Interviewer: The target is a helix-turn-helix transcriptional regulator from Enterobacteriaceae.

Target sequence: MNVYGKDQFFIYGVKEMIKQMEYREQSSPLSLCLYVMAGMDPAEIFTCLTLHPPTDFAIFISAKRHYDLLNRLSSELTTLCVAEHLTLSELRQTLAVMEMLRRQNAPGSHAQNHFKFTRAEQQIMQLTLRGHSIDEIARIRGVSPVTISVQRSGLMKRTGTKSILELCALYRAYQSTPHAAGYHCHAAAL

Starting minibinder: SSEERLSKILNFITKIIAAIANHILSGGDDNSAFKESVKSKFSVKWSGLNKEEKKYIKEHLKSMGIDVSFLDNDDSDEIIDGIFDFVEDIVKKR

The two are predicted to dock like this:
């Protein structure tokens, strides 16, 4: 079982819980990845899964507000999401369910990242990053300021971002990551 | 190919089981509403399957310990009830 995360203290704690329960991973050609994402914001989650994509099965230890993003980033895979403050008993139950799922099925291909900013959303984010106000963006797009505000709020909800700052950080991560958008080699185009 | 189609069907069943597991593990407070939503989604997929595909799913579930082989009727809801009971047994027996 591969264990990924940002904070080595959280990773160590989870590894110690696994040792205390005397968990023995079943021999299987199908991989299981455990993502210790407690305390991560959406940009960090996006970057983590982009650098370490799951191949068969994944367990996500994360805040509930991020579950929609996680599901889009790991489409086509069998995943379990668990709360950041899980107990040893909850981790044992989650692992037992996951081992049952791994034994009984051949999963699809590698993770398919279906998370995207739409063309309209990308335009809004590019203008936001340039420092344009909602009123200026609305004028440029030929729509009301309320329309832009609703679109940004909707985007924040579906990404689990709590602020415009977090949303911008996620968009920057999205733009810089070749995995997320079926990139053709941009270096060859330059 | 028939093997690729069966693999996709098994993946769908696994995702249903995972969705049920995620709900139970999260301590979901409205199992009735969630269960009806899962039954509705499963019923649409189930109705599109032929007899051989339905038999294959029933045999697969039986191999997991979910015996639904006696369900030859068109009622897919009992399959979902069986999956719920199975997952609850895994979670609560631990």
């Amino acid at each position: 079982m591969n264990v990924y995360g940002k904070d080595q203290f959280f990773i160590y704690g989870v590894k110690e819980m696994i040792k205390q329960m005397e968990y023995r991973e079943q021999s299987s050609p199908l991989s299981l990845c455990l993502y210790v994402m407690a305390g991560m914001d959406p940009a960090e989650i996006f970057t983590c899964l982009t650098l370490h994509p799951p191949t068969d099965f994944a367990i996500f230890i994360s805040a509930k507000r991020h579950y929609d993003l996680l599901n889009r980033l790991s489409s086509e895979l069998t995943t379990l999401c668990v709360a950041e403050h899980l107990t040893l008993s909850e981790l044992r139950q989650t692992l037992a369910v996951m081992e049952m799922l791994r034994r009984q099925n051949a999963p699809g291909s590698h993770a398919q990242n279906h998370f995207k900013f739409t063309r309209a959303e990308q335009q809004i984010m590019q203008l936001t990053l340039r420092g344009h106000s909602i009123d200026e963006i609305a004028r440029i797009r030929g729509v009301s300021p309320v329309t832009i505000s609703v679109q940004r709020s909707g985007l924040m909800k579906r990404t689990g971002t709590k602020s415009i700052l977090e949303l911008c950080a996620l968009y920057r991560a999205y733009q810089s990551t070749p995995h997320a958008a079926g990139y053709h080699c941009h270096a060859a185009a330059l | 190919s028939s093997e690729e189609r069966l693999s996709k069907i098994l993946n769908f069943i696994t995702k249903i089981i995972a969705a049920i597991a995620n709900h139970i593990l999260s301590g979901g407070d409205d199992n009735s509403a969630f269960k009806e939503s899962v039954k509705s989604k499963f019923s649409v997929k189930w109705s599109g399957l032929n007899k051989e595909e339905k038999k294959y799913i029933k045999e697969h579930l039986k191999s997991m310990g979910i015996d639904v082989s006696f369900l030859d009727n068109d009622d897919s809801d009992e399959i979902i009830d069986g999956i719920f009971d199975f997952v609850e047994d895994i979670v609560k027996k631990r």

All structures and binding outcomes here are computer predictions, not measurements.

I90L changes binder Ile90, in helix 4, which rests against target Ala96, Val97 and Met100. Where does this variant stand against the start?

Designer: Level in predicted binding. Leucine touches the same three residues, and binder Arg94 picks up target Gln93. Similar size and hydrophobicity probably make the swap harmless. The start remains the current lead.

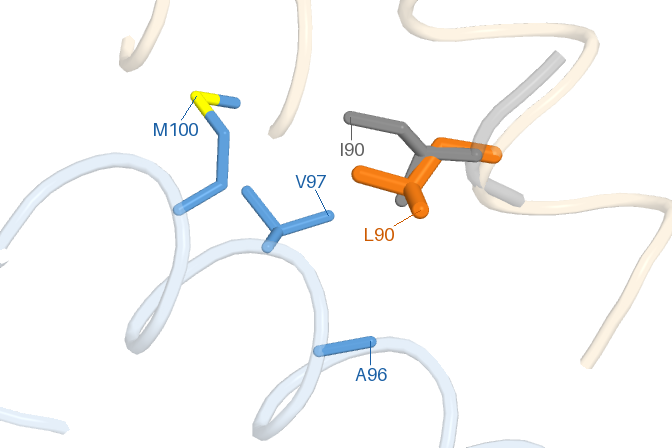
I90L beside target Ala96, Val97 and Met100, with the old side chain gray, the new one orange and target residues blue. Only one of the repeated predictions is pictured each time, with dashes for its possible hydrogen bonds; the text counts only contacts that most of the models share.

Interviewer: Now I90L joins T14S, K15Y and L25Q. In binder helix 1, Thr14 touches target Thr78 and hydrogen-bonds to Asn105, Lys15 forms a salt bridge with Glu76, and Leu25 meets Gln93 and Thr94. How does the favourability of binding change?

Designer: It is predicted to fall sharply, and no reliable bound arrangement emerges. I90L alone is tolerated, so suspicion falls on helix 1, perhaps on making Leu25 polar, but these edits can't be separated.

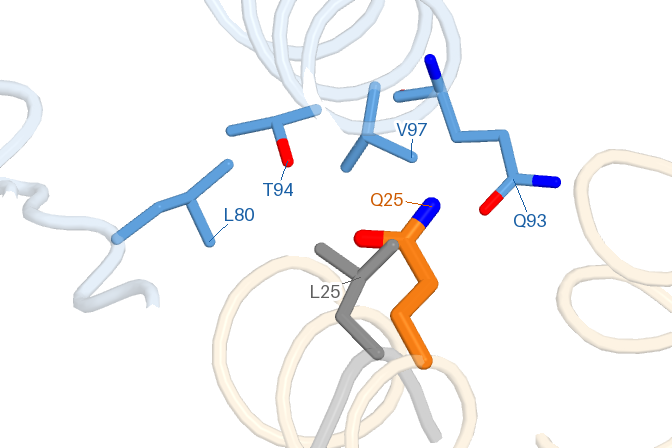
L25Q laid onto the earlier design's pose, near target Leu80, Gln93, Thr94 and Val97.

Interviewer: Binder Val91 contacts target Gln93, including a backbone hydrogen bond, while Arg94, just past helix 4, grazes target Arg92 and Ala96. Does V91I with R94N help, hurt or do neither?

Designer: It helps greatly in the prediction, giving a new current lead. Ile91 meets target Gln93 and Val97, and Asn94 settles against Arg92, Gln93 and Ala96. Extra hydrophobic contact may contribute, as may removing a positive charge beside Arg92; neither edit is isolated.

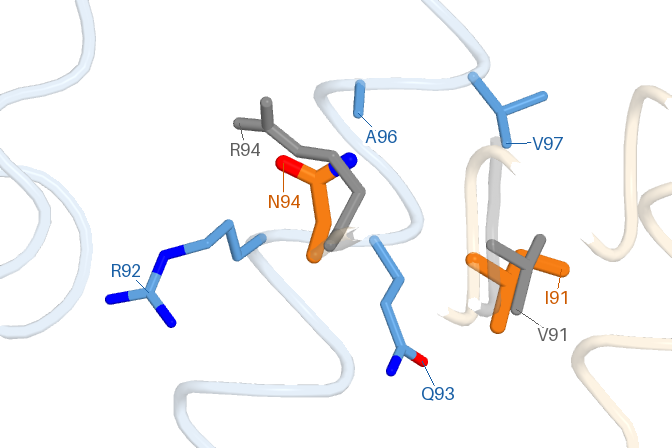
V91I and R94N with target Arg92, Gln93, Ala96 and Val97.

Interviewer: I90F replaces the binder isoleucine on target Ala96, Val97 and Met100. Does this variant retain less affinity?

Designer: No, it is predicted to hold more, and becomes the current lead. Phe90 keeps those partners, although binder Asn94 loses target Arg92 and Gln93. The broad ring probably covers this hydrophobic patch better than isoleucine or leucine.

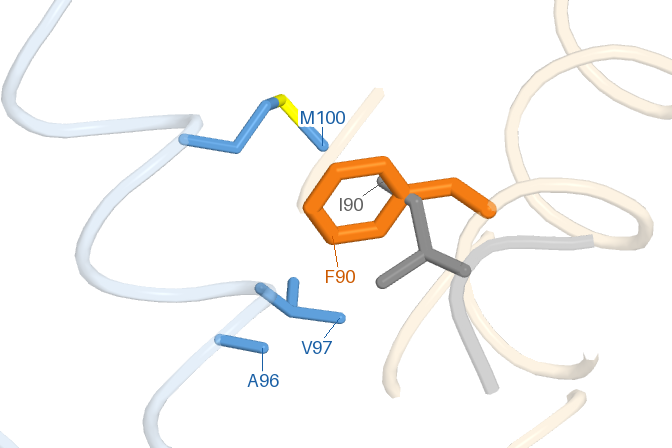
I90F against target Ala96, Val97 and Met100.

Interviewer: Binder His60, in helix 3, touches and hydrogen-bonds to target Gln104. Where does H60R stand?

Designer: About level in modelled binding, so the current lead stays. Arginine bonds to the Gln104 backbone and binder Ser63 also bonds to Gln104, while binder Ile17 loses target Met100. It looks like an even trade.

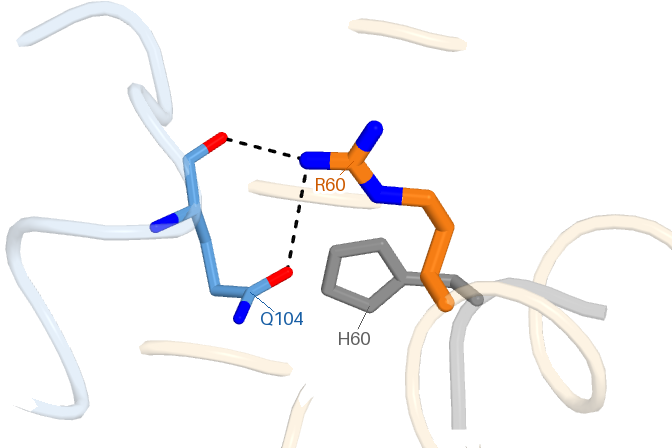
H60R beside target Gln104.

Interviewer: Binder Ala21, in helix 1, only brushes target Leu80 and Val97. How does A21G affect the favourability of binding?

Designer: The prediction hardly moves, and the edit isn't kept. Glycine makes no lasting contact, though binder Asn11 gains target Pro107, and Thr14 gains Gln104 and Ala106. The methyl group apparently contributes little.

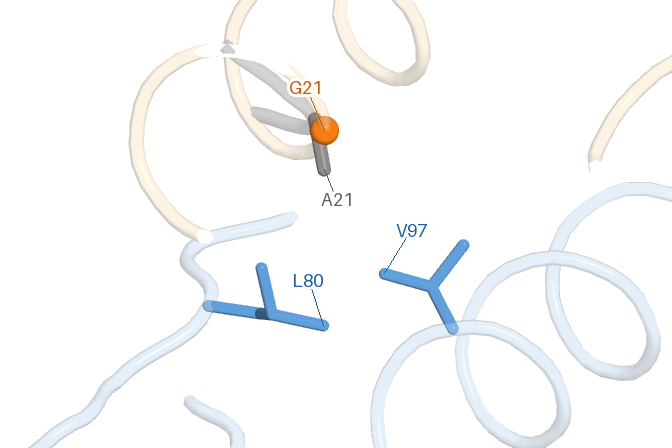
A21G near target Leu80 and Val97.

Interviewer: A21Q changes that same alanine, and F90L replaces the binder's ring on target Ala96, Val97 and Met100. How do you rate the pair?

Designer: It is predicted to hurt badly, leaving no dependable pose. Leucine at 90 may give back the ring's advantage, but it was tolerated earlier. I suspect polar glutamine crowds target Leu80 and Val97, though it isn't tested alone.

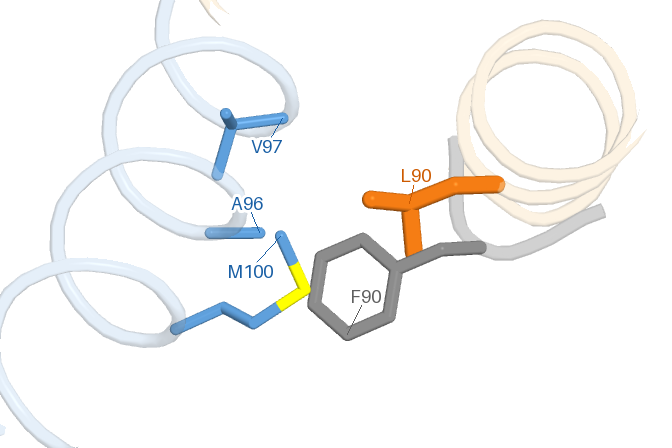
F90L with target Ala96, Val97 and Met100.

Interviewer: Binder Lys15 pairs with target Glu76 through a salt bridge and a hydrogen bond to its backbone, and touches Leu77. Does K15M retain less affinity?

Designer: No, predicted affinity is about the same, and the current lead stands. Methionine merely skims target Leu77 and Thr78. The salt bridge seems dispensable, perhaps because water competes for those charges.

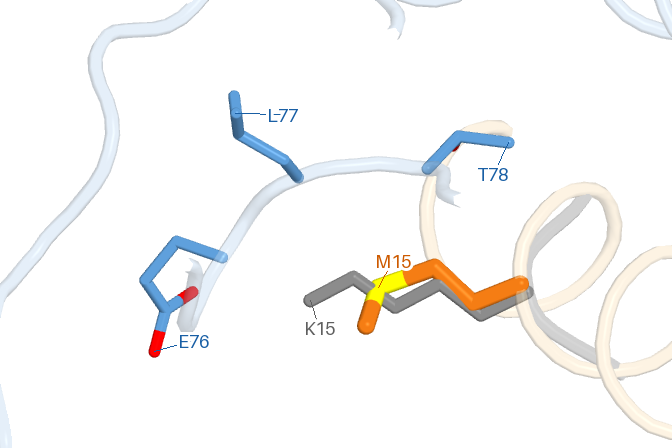
K15M near target Glu76, Leu77 and Thr78.

Interviewer: Binder Asn11, in helix 1, lightly touches target Glu76, Thr78 and the loop from Ala106 to Ser109. Where does N11K stand?

Designer: Level with the current lead in the prediction, so it isn't adopted. Lysine hydrogen-bonds to target Ser109 and the Glu76 backbone and touches Pro107, but binder Lys15 loses its salt bridge. One lysine may simply displace the other.

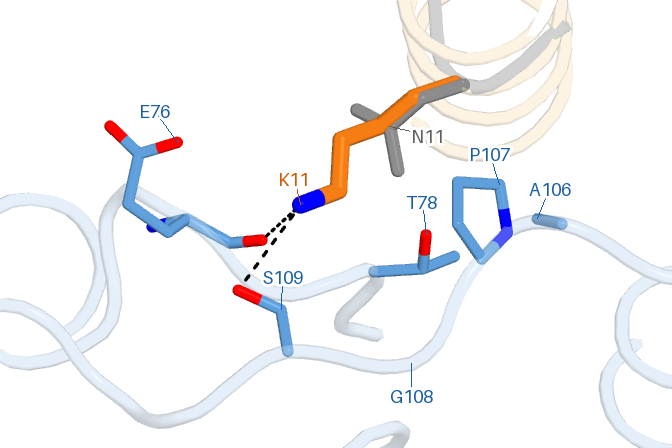
N11K among target Glu76, Thr78, Ala106, Pro107, Gly108 and Ser109.

Interviewer: N11K and H60R now combine with S26N in helix 1 and F70Y in a loop. Neither binder Ser26 nor Phe70 holds any steady target contact. What happens to the favourability of binding?

Designer: It is predicted to rise, and all four edits enter the current lead. Asn26 hydrogen-bonds to target Tyr67 and the Cys81 backbone, and through its own backbone to Lys64. Lys11 takes over the Glu76 salt bridge, Arg60 bonds to the Gln104 backbone, and Tyr70 stays off the target. Since N11K and H60R are individually neutral, Asn26 is the likeliest contributor, though that is inference.

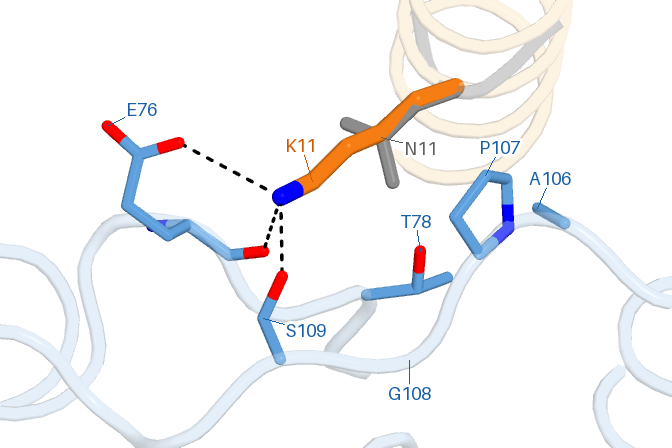
N11K in the combined variant, with target Glu76, Thr78, Ala106, Pro107, Gly108 and Ser109.

Interviewer: Binder Met64, in helix 3, lies against target Gln104. Does M64A help or hurt?

Designer: It is computed to be neutral, so methionine stays. Alanine scarcely reaches Gln104, while binder Thr14 gains contact there, possibly compensating.

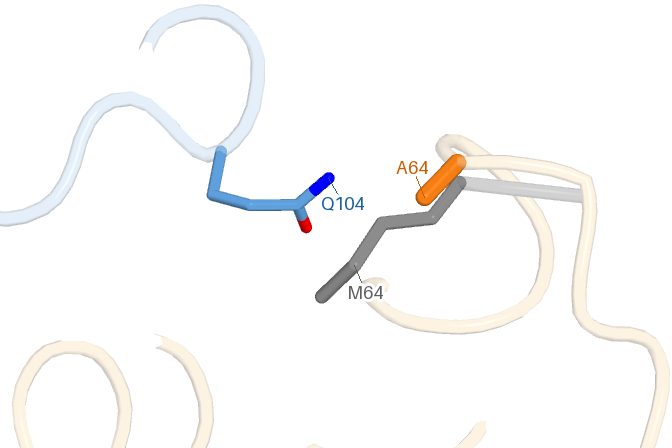
M64A beside target Gln104.

Interviewer: Binder Ser40, in helix 2, has no regular target partner. Does S40K retain less affinity?

Designer: No, expected affinity is about equal, and the edit is left out. Lysine finds no partner either, presumably being too far away.

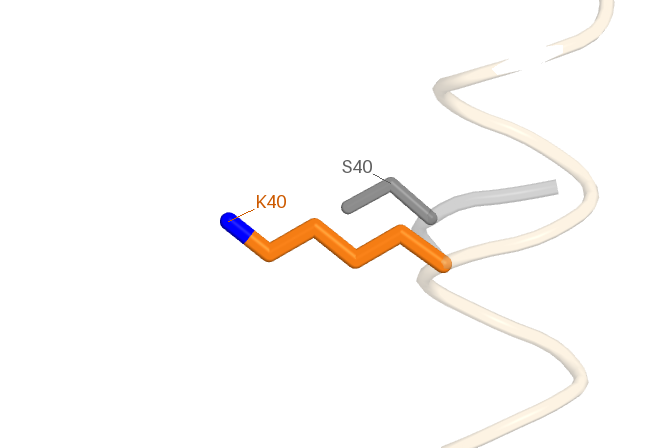
S40K, with no target residue close enough to draw.

Interviewer: Binder Ser7, early in helix 1, sits against target Pro107. How does S7A compare with the current lead?

Designer: They are level in predicted binding, so serine stays. Alanine keeps the contact, suggesting the hydroxyl is unnecessary.

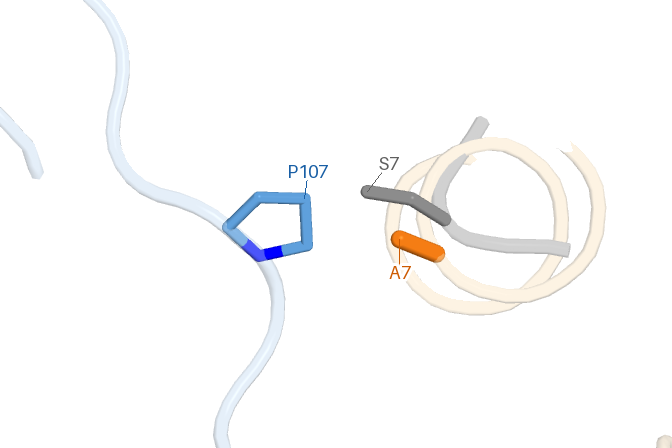
S7A against target Pro107.

Interviewer: Take S7Q, N22D, L25I and N26Y together. Binder Ser7 meets target Pro107; Asn22 touches Leu80 and bonds to the Thr79 and Cys81 backbone; Leu25 covers Leu80, Val82, Gln93 and Thr94; and Asn26 bonds to Lys64, Tyr67 and Cys81. How is favourability affected?

Designer: It goes down in the prediction, and the current lead holds. Gln7 just grazes target Ala106, Asp22 loses both hydrogen bonds, and Ile25 touches only Glu90 and Gln93. Tyr26 swaps the asparagine's partners for target Val82, Glu90 and Thr94. Losing the bonds to the target's strand plausibly matters, since aspartate lacks asparagine's hydrogen-bond donor, but no edit is isolated.

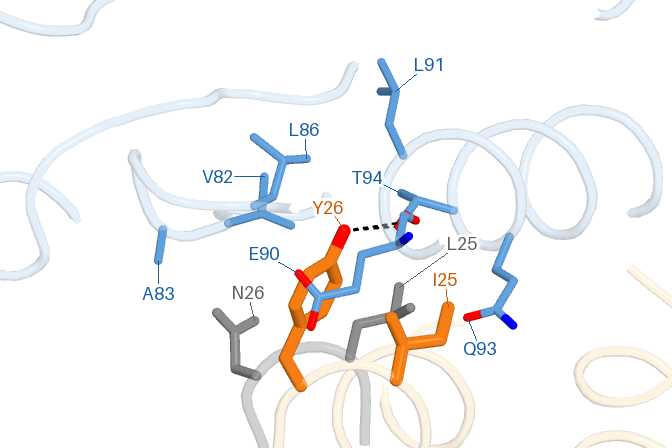
N26Y and L25I near target Val82, Ala83, Leu86, Glu90, Leu91, Gln93 and Thr94.

Interviewer: Binder Ala18, in helix 1, makes faint contact with target Thr78, Thr79, Leu80 and Leu101. How do you rate A18F?

Designer: It hurts predicted binding severely and is dropped. The ring presses on all four, plus target Phe57 and Met98, yet binder Leu10 loses target Gln104 and Ala106, and Thr14 loses Leu101. It may wedge helix 1 out of position, so more contact needn't mean a better fit.

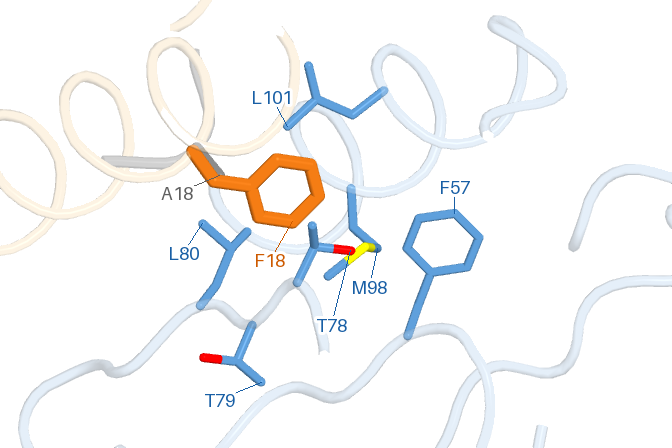
A18F among target Phe57, Thr78, Thr79, Leu80, Met98 and Leu101.

Interviewer: Which design is best overall?

Designer: The one carrying N11K, S26N, H60R, F70Y, I90F, V91I and R94N. It has a confidently modelled interface and far better predicted binding than the start.

Final sequence: SSEERLSKILKFITKIIAAIANHILNGGDDNSAFKESVKSKFSVKWSGLNKEEKKYIKERLKSMGIDVSYLDNDDSDEIIDGIFDFVEDFIKKN

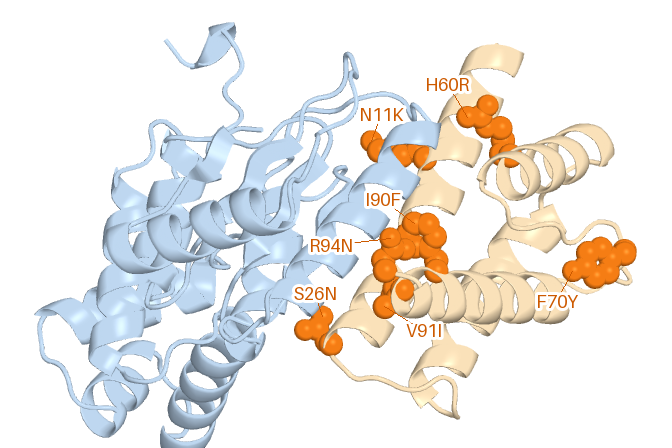
The final complex, with the target pale blue, the binder pale orange and side chains differing from the start as orange spheres.

Interviewer: What does this target want from a binder?

Designer: The predictions favour hydrophobic cover of the target helix bearing Val97, Met100 and Leu101. Binder Phe90 is the best-isolated gain there, alongside Ile17, Phe86 and the jointly introduced Ile91 and Asn94. They also favour binder asparagines at 22 and 26 bonding to the target strand around Cys81, with Leu25 on Leu80 and Val82, though that evidence comes from combined edits.

Binder positions 7, 11, 15, 40, 60 and 64 each tolerate the single edit tried. The predictions argue for keeping binder position 18 small, and probably 21, and against disturbing Asn22, Leu25 and Asn26 together.